The starting design is an 80-residue minibinder that lays its fourth helix against a largely helical face of its target, a nucleoside triphosphate pyrophosphatase from Methyloligella. All structures and outcomes here are computed, and none has been measured.

Target sequence: MTNIFQHNKPPLILASSSPTRAKLLNEVGLTFITESPGLDEGAMRQAVSGEKMLSPHDIAEVLARAKAEAVSDVAQNAYVIGADQVLALDDQIITKSANMEEARKVLLDLRGRAHQLHTAVALAKDGETIWSHTDISTLTMRQMSPEYIGHYLAAAGDQVLGSVGAYQVEGLGAQLFDKIEGSHFSVLGLPLLHLLAALRENGVIES

Starting design: SRREELKEALLEVVRDFFEKRGVDFEAFRRDVEEVVDDPDFMPEAMRIVRRHFRENGIELKNRMYLSALLYAVRLRFARQ

The two are predicted to dock like this:
Amino acid sequence: MTNIFQHNKPPLILASSSPTRAKLLNEVGLTFITESPGLDEGAMRQAVSGEKMLSPHDIAEVLARAKAEAVSDVAQNAYVIGADQVLALDDQIITKSANMEEARKVLLDLRGRAHQLHTAVALAKDGETIWSHTDISTLTMRQMSPEYIGHYLAAAGDQVLGSVGAYQVEGLGAQLFDKIEGSHFSVLGLPLLHLLAALRENGVIES
Amino acid sequence: SRREELKEALLEVVRDFFEKRGVDFEAFRRDVEEVVDDPDFMPEAMRIVRRHFRENGIELKNRMYLSALLYAVRLRFARQ
Repeated sequence: MTNIFQHNKPPLILASSSPTRAKLLNEVGLTFITESPGLDEGAMRQAVSGEKMLSPHDIAEVLARAKAEAVSDVAQNAYVIGADQVLALDDQIITKSANMEEARKVLLDLRGRAHQLHTAVALAKDGETIWSHTDISTLTMRQMSPEYIGHYLAAAGDQVLGSVGAYQVEGLGAQLFDKIEGSHFSVLGLPLLHLLAALRENGVIES
Repeated sequence: SRREELKEALLEVVRDFFEKRGVDFEAFRRDVEEVVDDPDFMPEAMRIVRRHFRENGIELKNRMYLSALLYAVRLRFARQ
């Protein structure tokens, strides 16, 4: 089914398994299919993080491009969106928690401090990235007792393990913050307005 | 020199990958050495990488992994 923004326009593919990213695109009226990039993202992130002088911004960009290109390499005549998000607390990159005890430790580290989310998006065609952008958002977490963090995790459930930082600001995670600086969409995982502009520039959606 | 450091970083990423798969790393290294003094070294080196991927039938997963590492090397030296 083609929507009014994509009439007679090339197919669009989201190279991400993120339900939040898919929801963002659906809510702005885009039609697309979703394909898994089929990459060992953890191994790739670890290898790339070992490169000297790379910032969290660079790491997010590299991974977003790799995901888009992997799907694009086997997708004829389609435009492919890849994305990645990196959480930085000062000099430390924080990855997704393996379990709720790890999530608790992460929140104890983040409480009362500001951290950054580096949210990258890439657009690929014919196996090559043709555009990318990375946003930086600053999130200031409230000072909270360990008991409050425990109550939050119990209420939010283990789905927070799928998010860096063990929170989802579109849900109960909003209760954790004093301030969020940057695009709401980028915090959720996609620099959406920049992406939409790139899609218009490339004739993928109506300009 | 910085150019030699960039070359060695690029070669290091590719060496282990090619040798584990029986791909001729020395042929690749010779091709890269031919362009090391070119003002457009990285674009030329990337063309050489892509050619060797194509000629040796490197699997998609492995191409993407190696390409990501090579892009990371490019970023490192662009920001120094």

Along that helix, binder Met64, Tyr65, Ala68 and Leu69 cover a nonpolar patch that includes target Leu39, Met44, Ala47 and Val48. Binder Tyr71 hydrogen bonds to target Glu61, while binder Arg63, Arg76 and Arg79 form salt bridges with target Asp73, Glu51 and Asp58, respectively. Each round mutates the running best, initially this design, and is compared with it.

What happens on changing methionine 64 to tyrosine and arginine 79 to histidine?

Prediction: The pair is strongly disfavored by the calculation. Met64 lies against target Leu39, Glu69 and Ala70, and Arg79 pairs with target Asp58, but the variant cannot be placed reliably. Crowding by the tyrosine ring or loss of the positive charge could be responsible.

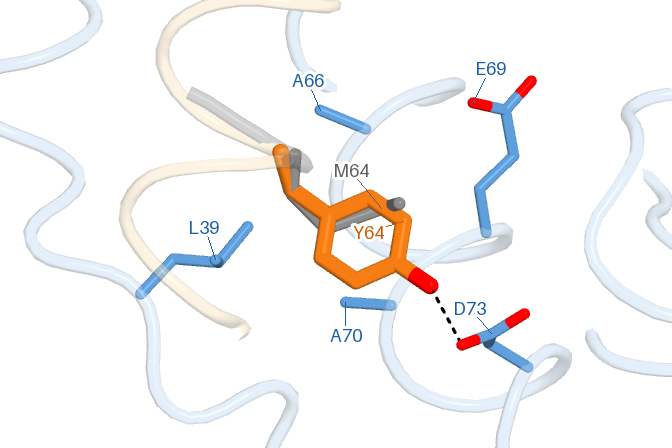
Methionine 64 to tyrosine near target Leu39, Glu69 and Ala70, with the old side chain gray, the new one orange and target residues blue. The close-ups each come from a single predicted structure, whose polar contacts are dashed; a bond that most other predictions lack is treated as absent in the text.

What about leucine 69 to phenylalanine, leucine 75 to glutamate and arginine 76 to glutamate?

Prediction: The variant is much less likely to bind, by the model, which finds no dependable arrangement for it. Leu69 touches target Ala47 and Val48, while Leu75 and Arg76 meet target Asp58 and Glu51. Glutamates facing those acids would plausibly be repelled.

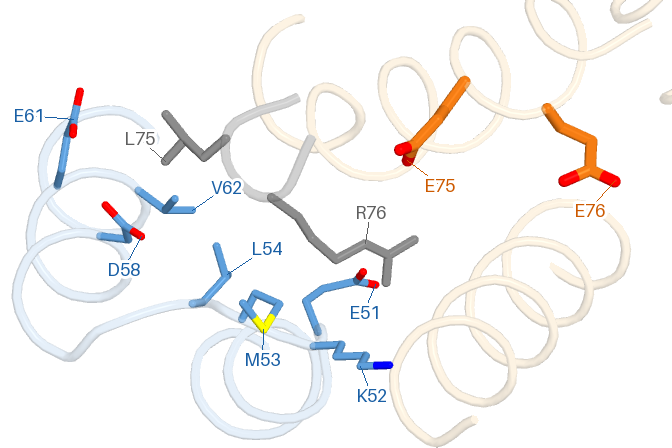
Leucine 75 and arginine 76 to glutamate, overlaid on the earlier pose near target Glu51 and Asp58.

How do lysine 61 to glutamine and tyrosine 71 to histidine fare?

Prediction: The calculation favors them, and both enter the running best. Where Lys61 only grazes target Gly38, Gln61 hydrogen bonds to its backbone and rests on target Leu39. His71 stays against target Val62 and Arg65, but its hydrogen bond goes to target Glu69 instead of Glu61. The binder's third helix also engages, with Arg47 pairing with target Glu128 and Arg50 reaching target Asp73 and Gly127. Either mutation could underlie the gain.

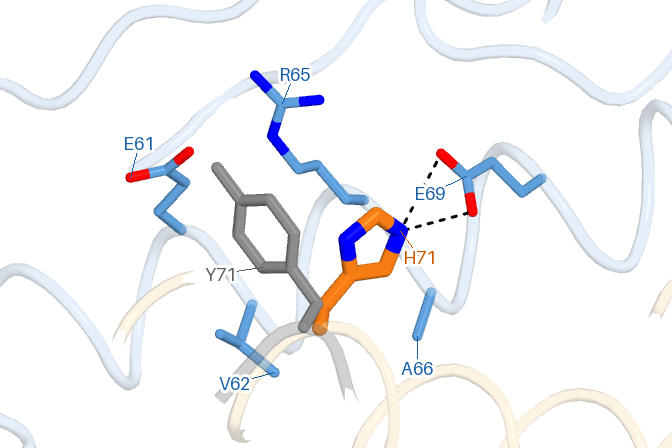
Tyrosine 71 to histidine among target Glu61, Val62, Arg65 and Glu69.

What follows from arginine 63 to lysine with alanine 68 to glycine?

Prediction: The predicted effect is strongly negative. Arg63 hydrogen bonds to the backbone of target Ala70, and Ala68 sits on target Met44, whereas the variant's placement is uncertain. Lysine may fall short of that bond, and glycine gives up a methyl group and tends to loosen helices.

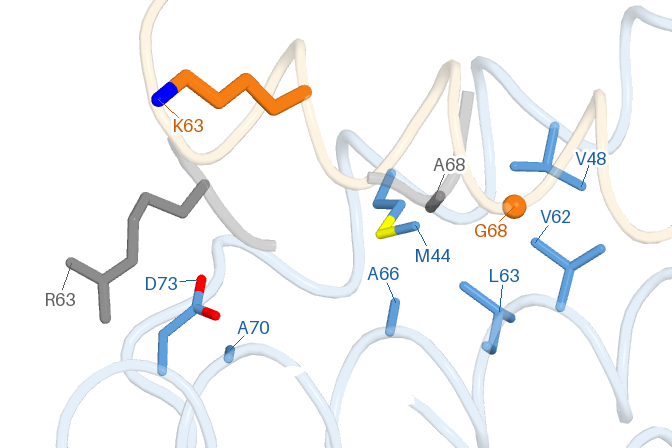
Arginine 63 to lysine and alanine 68 to glycine, with target Met44, Ala70 and Asp73.

And tyrosine 65 to phenylalanine with arginine 79 to tyrosine?

Prediction: This round is predicted to be deleterious. Phe65 keeps the contacts with target Met44 and Ala47 and adds Ala43, but Tyr79 replaces the salt bridge to target Asp58 with a hydrogen bond. Binder Arg50 also leaves target Asp73 and Gly127. These losses may outweigh the added packing.

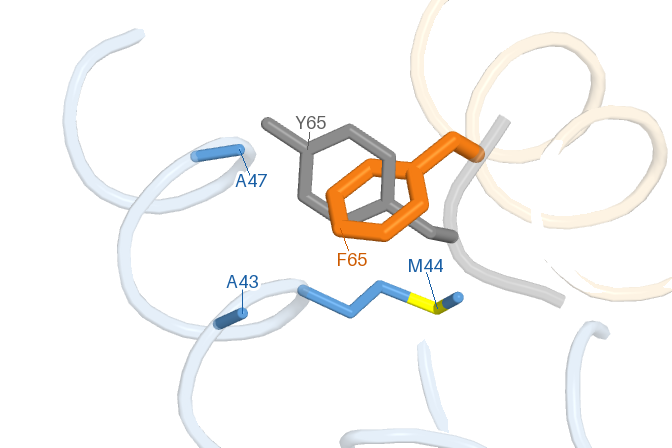
Tyrosine 65 to phenylalanine beside target Ala43, Met44 and Ala47.

What do arginine 54 to histidine and leucine 60 to isoleucine do?

Prediction: They are predicted to be neutral, so the running best stands. His54 hydrogen bonds to target Asp73 where Arg54 forms a salt bridge. Ile60 retains target Pro37 and Ala70 and adds Val71, while binder Met64 loses target Leu39. The gains and losses appear to cancel.

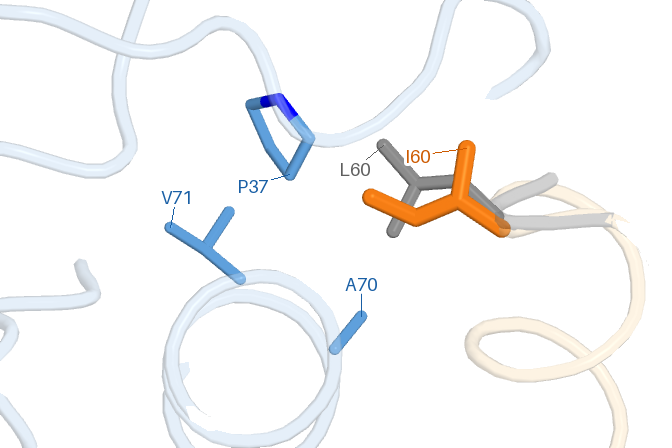
Leucine 60 to isoleucine beside target Pro37, Ala70 and Val71.

How does the model judge tyrosine 65 to glutamate and serine 67 to asparagine?

Prediction: The predicted effect is positive, and both are carried forward. Glu65 keeps target Met44 but releases Ala47, and Asn67 lies on target Ala66 as serine does. These local contacts hardly explain the gain. It may arise nearby, where binder Leu60 reaches target Val71 and binder Gln61 hydrogen bonds to the backbone of target Asp40.

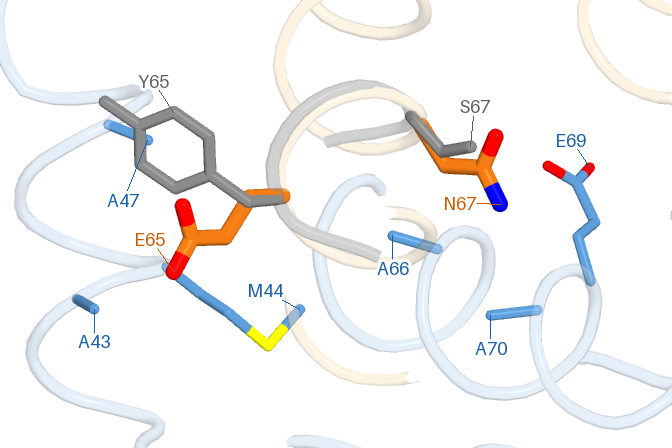
Tyrosine 65 to glutamate and serine 67 to asparagine, with target Met44, Ala47 and Ala66.

What comes of arginine 47 to tyrosine, asparagine 67 to serine and arginine 74 to glutamine?

Prediction: The calculation heavily disfavors the set. The salt bridges from Arg47 to target Glu128 and from Arg74 to target Glu61 disappear, as does binder Arg50's bridge to target Glu128. Tyr47 touches target Gly127 and Ser67 hydrogen bonds to target Glu69, apparently poor compensation on this acidic surface.

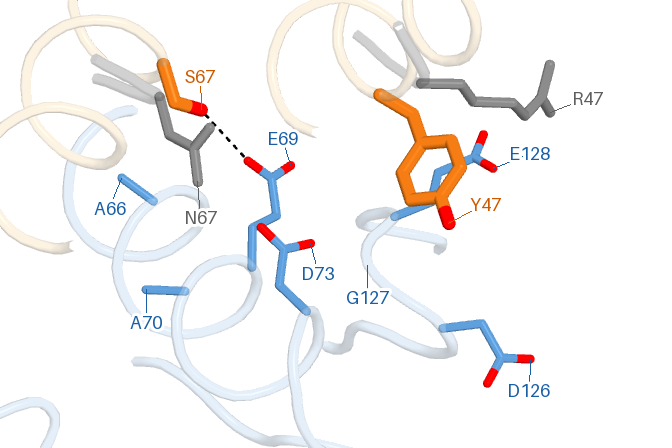
Arginine 47 to tyrosine and asparagine 67 to serine, with target Ala66, Glu69, Gly127 and Glu128.

What if the mutations are proline 43 to arginine and arginine 76 to tyrosine?

Prediction: By the model, binding becomes far less likely, and no trustworthy complex emerges. Pro43 has no lasting target contact, so replacing it might act through the shape of the binder's third helix. Removing Arg76, which pairs with target Glu51 and touches Met53, could also contribute.

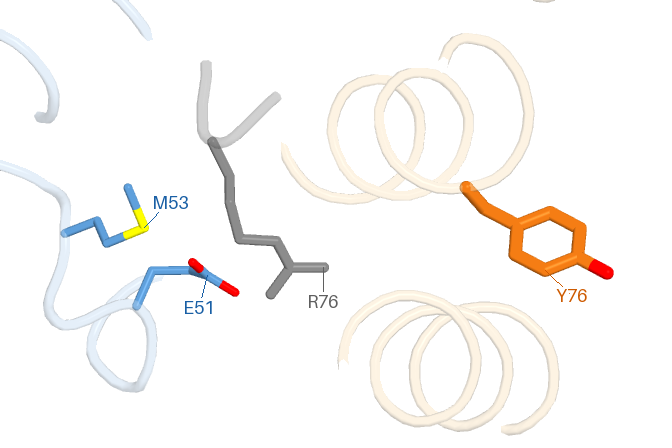
Arginine 76 to tyrosine, overlaid on the earlier pose near target Glu51 and Met53.

How about alanine 68 to phenylalanine and histidine 71 to leucine?

Prediction: They are predicted to be highly deleterious, leaving the binder's position unresolved. Ala68 sits just at the reach of target Val48, Val62, Leu63 and Ala66, where a phenyl ring may not fit. Leucine also cannot supply His71's hydrogen bond to target Glu69.

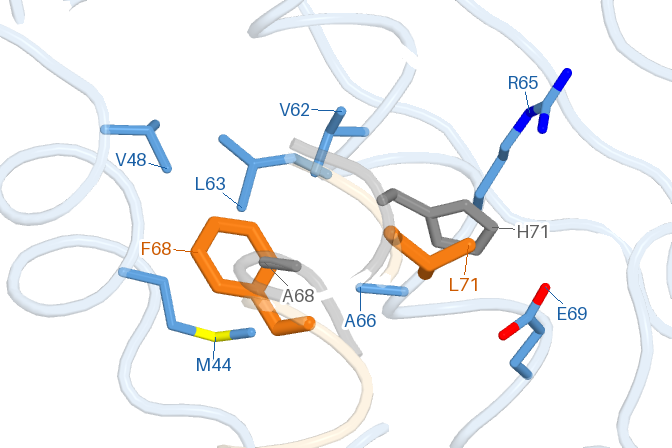
Alanine 68 to phenylalanine and histidine 71 to leucine, with target Val48, Val62 and Glu69.

Where do glutamine 61 to glutamate and leucine 69 to glutamine lead?

Prediction: The variant is sharply disfavored by the calculation and has no convincing fit. Gln61 hydrogen bonds to the backbone of target Asp40, and Leu69 rests on target Ala47. Glutamate has no side-chain hydrogen to donate and would put a negative charge near target Asp40, a possible cause.

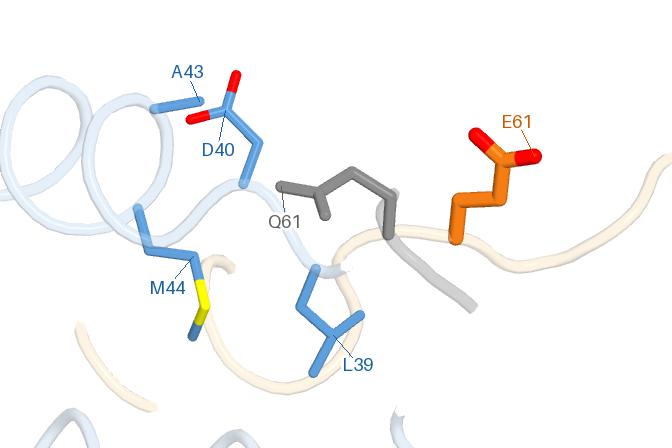
Glutamine 61 to glutamate, overlaid on the earlier pose near target Leu39 and Asp40.

What is the effect of arginine 63 to methionine and arginine 76 to histidine?

Prediction: The predicted effect is large and negative. Arg63's hydrogen bond to the backbone of target Ala70 and Arg76's bridge to target Glu51 vanish, and neither replacement holds a contact. Binder Arg50 and Leu60 also lose packing, suggesting a disturbance beyond the mutated sites.

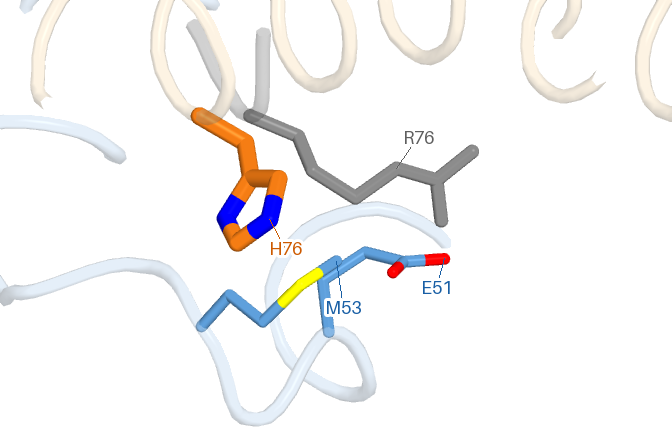
Arginine 76 to histidine near target Glu51 and Met53.

What results from alanine 9 to aspartate, leucine 69 to glutamine and leucine 75 to alanine?

Prediction: This variant is less likely to bind, by the model. Position 9 stays off the interface, and Gln69 adds a hydrogen bond to the backbone of target Ala47. Leu75 fits against target Leu54, Asp58 and Val62, which alanine can scarcely reach. That gap may be the cost, along with binder Arg74's lost bridge to target Glu61.

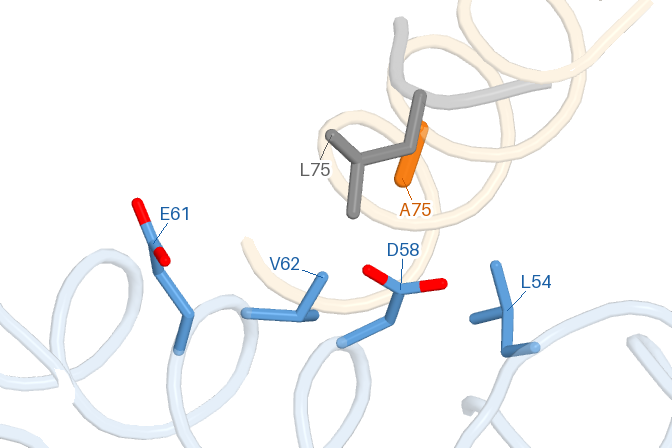
Leucine 75 to alanine beside target Leu54, Asp58 and Val62.

And glutamine 61 to phenylalanine with leucine 69 to lysine?

Prediction: The pair is predicted to be very deleterious, and the model cannot settle on a complex. Phenylalanine cannot reproduce Gln61's hydrogen bond to target Asp40, and lysine brings a charge to where Leu69 meets nonpolar target Ala47. Either might be the problem.

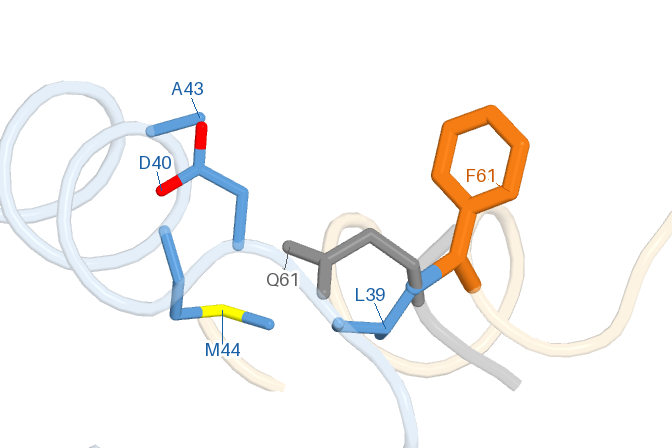
Glutamine 61 to phenylalanine near target Leu39, Asp40 and Met44.

How do methionine 64 to alanine, leucine 69 to glutamine and arginine 76 to tyrosine fare together?

Prediction: They are predicted to be beneficial, and all join the running best. Ala64 only skims the patch that methionine covers around target Leu39, Met44 and Ala70. Gln69 stays on target Ala47, and Tyr76 gives up the bridge to target Glu51. Binder Gln61 and Arg63 lose their hydrogen bonds to the target backbone, so the contacts explain the result poorly, though binder Ala72 now meets target Val48, perhaps reflecting a closer seating. Gln69 and Tyr76 both appear in earlier disfavored rounds, a reminder that a group's outcome need not apply to each member.

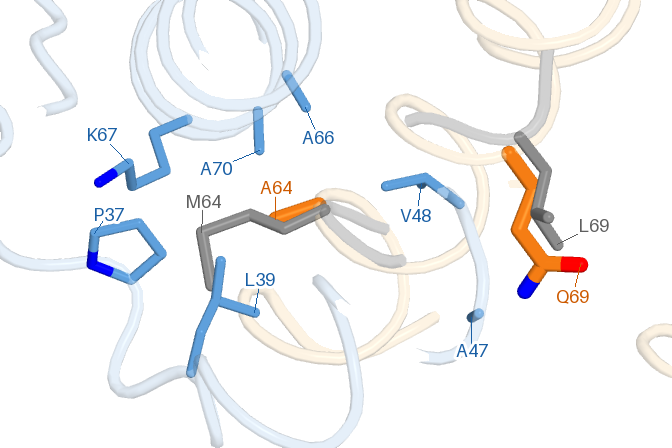
Methionine 64 to alanine and leucine 69 to glutamine, with target Leu39, Ala47 and Ala70.

What happens with methionine 46 to alanine, glutamine 61 to asparagine and alanine 68 to methionine?

Prediction: The calculation strongly disfavors them. Ala46 loses a faint contact with target Glu69, and Asn61 only brushes target Gly38, where glutamine rests. Met68 extends from target Met44 to Val48, Val62 and Ala66, yet binder Arg50 leaves target Asp73 and Gly127. The added bulk may lever the third helix away.

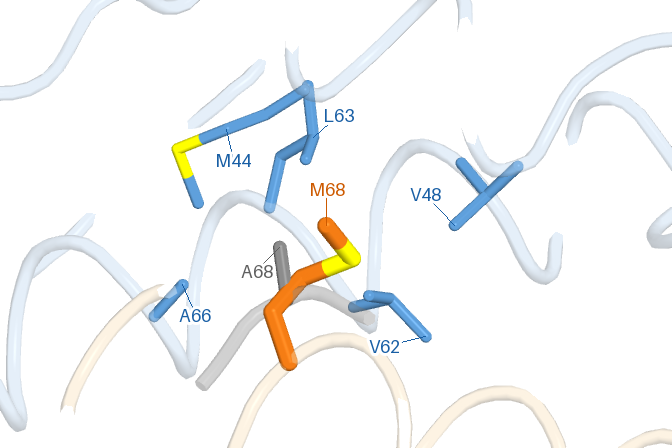
Alanine 68 to methionine among target Met44, Val48, Val62 and Ala66.

What about arginine 54 to glutamate, leucine 60 to phenylalanine and arginine 79 to tyrosine?

Prediction: The model makes binding much less likely. Glu54 loses the bridge to target Asp73, which probably repels it. Phe60 lies on that aspartate, away from leucine's site at target Pro37, Ala70 and Val71. Tyr79 again trades the bridge to target Asp58 for a hydrogen bond, and binder Arg50 loses contacts too.

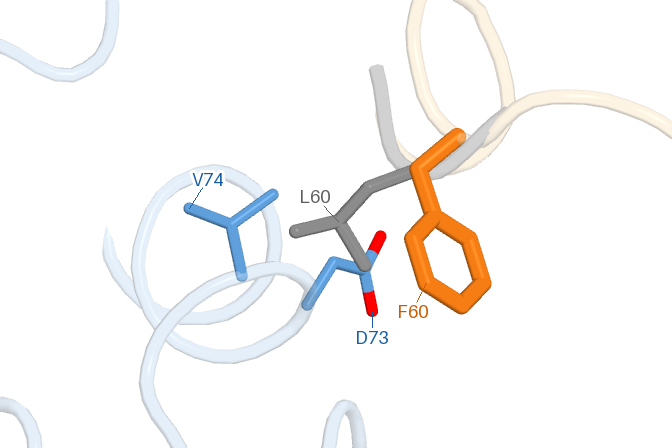
Leucine 60 to phenylalanine near target Asp73 and Val74, with the old binder overlaid on the new pose.

What do asparagine 67 to valine and histidine 71 to methionine do?

Prediction: Their predicted effect is strongly negative. Val67 has little of asparagine's contact with target Ala66. Met71 still lies against target Val62, Arg65 and Glu69 but lacks histidine's hydrogen bond, suggesting that packing alone is insufficient here. Binder Arg54 also loses its bridge to target Asp73.

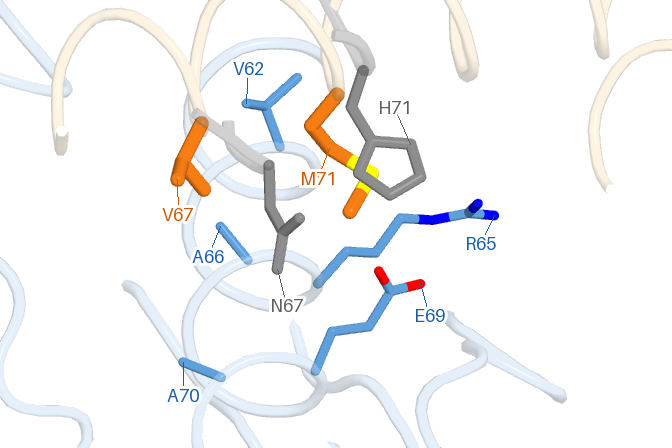
Asparagine 67 to valine and histidine 71 to methionine, with target Val62, Ala66 and Glu69.

The overall best design, strongly favored over the start by the calculation, carries lysine 61 to glutamine, methionine 64 to alanine, tyrosine 65 to glutamate, serine 67 to asparagine, leucine 69 to glutamine, tyrosine 71 to histidine and arginine 76 to tyrosine. Its interface is modelled with confidence.

Final design: SRREELKEALLEVVRDFFEKRGVDFEAFRRDVEEVVDDPDFMPEAMRIVRRHFRENGIELQNRAELNAQLHAVRLYFARQ

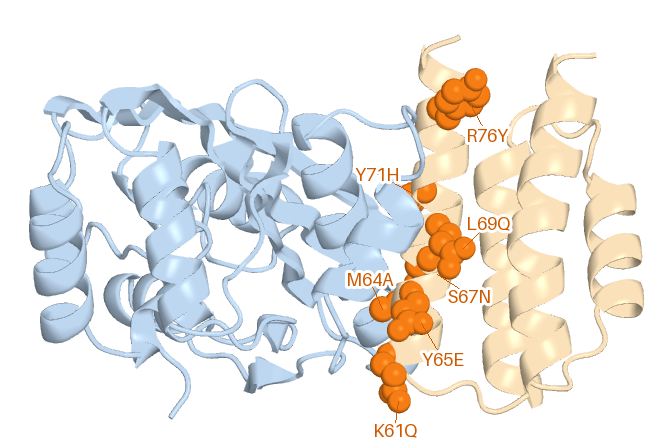
The whole final complex, with the target pale blue, the binder pale orange and side chains that differ from the start as orange spheres.

What does this target want from a binder?

Since mutations always come in groups, preferences at single positions are inferences. The predictions favor arginines facing the target's acids: binder Arg50 at target Glu128, Arg54 and Arg63 at target Asp73, Arg74 at target Glu61, and Arg79 at target Asp58. The bridge from binder position 76 appears dispensable, while the third helix's hold through Arg50 loosens in many disfavored variants.

Between these charges, the predictions favor binder Leu60 against target Pro37, Ala70 and Val71, and binder Leu75 against target Val62. They also favor glutamine at binder position 61, asparagine at 67, and a histidine at 71 that both packs and hydrogen bonds to target Glu69. Alanines at binder positions 64, 68 and 72 suit the nonpolar patch around target Met44 and Val48.

The predictions disfavor designs that set acids against target Asp58 or Asp73, strip several arginines, shorten binder Leu75, make binder position 71 purely nonpolar, or put glycine or bulk at binder position 68. Extra local packing tends not to pay when contacts elsewhere come apart.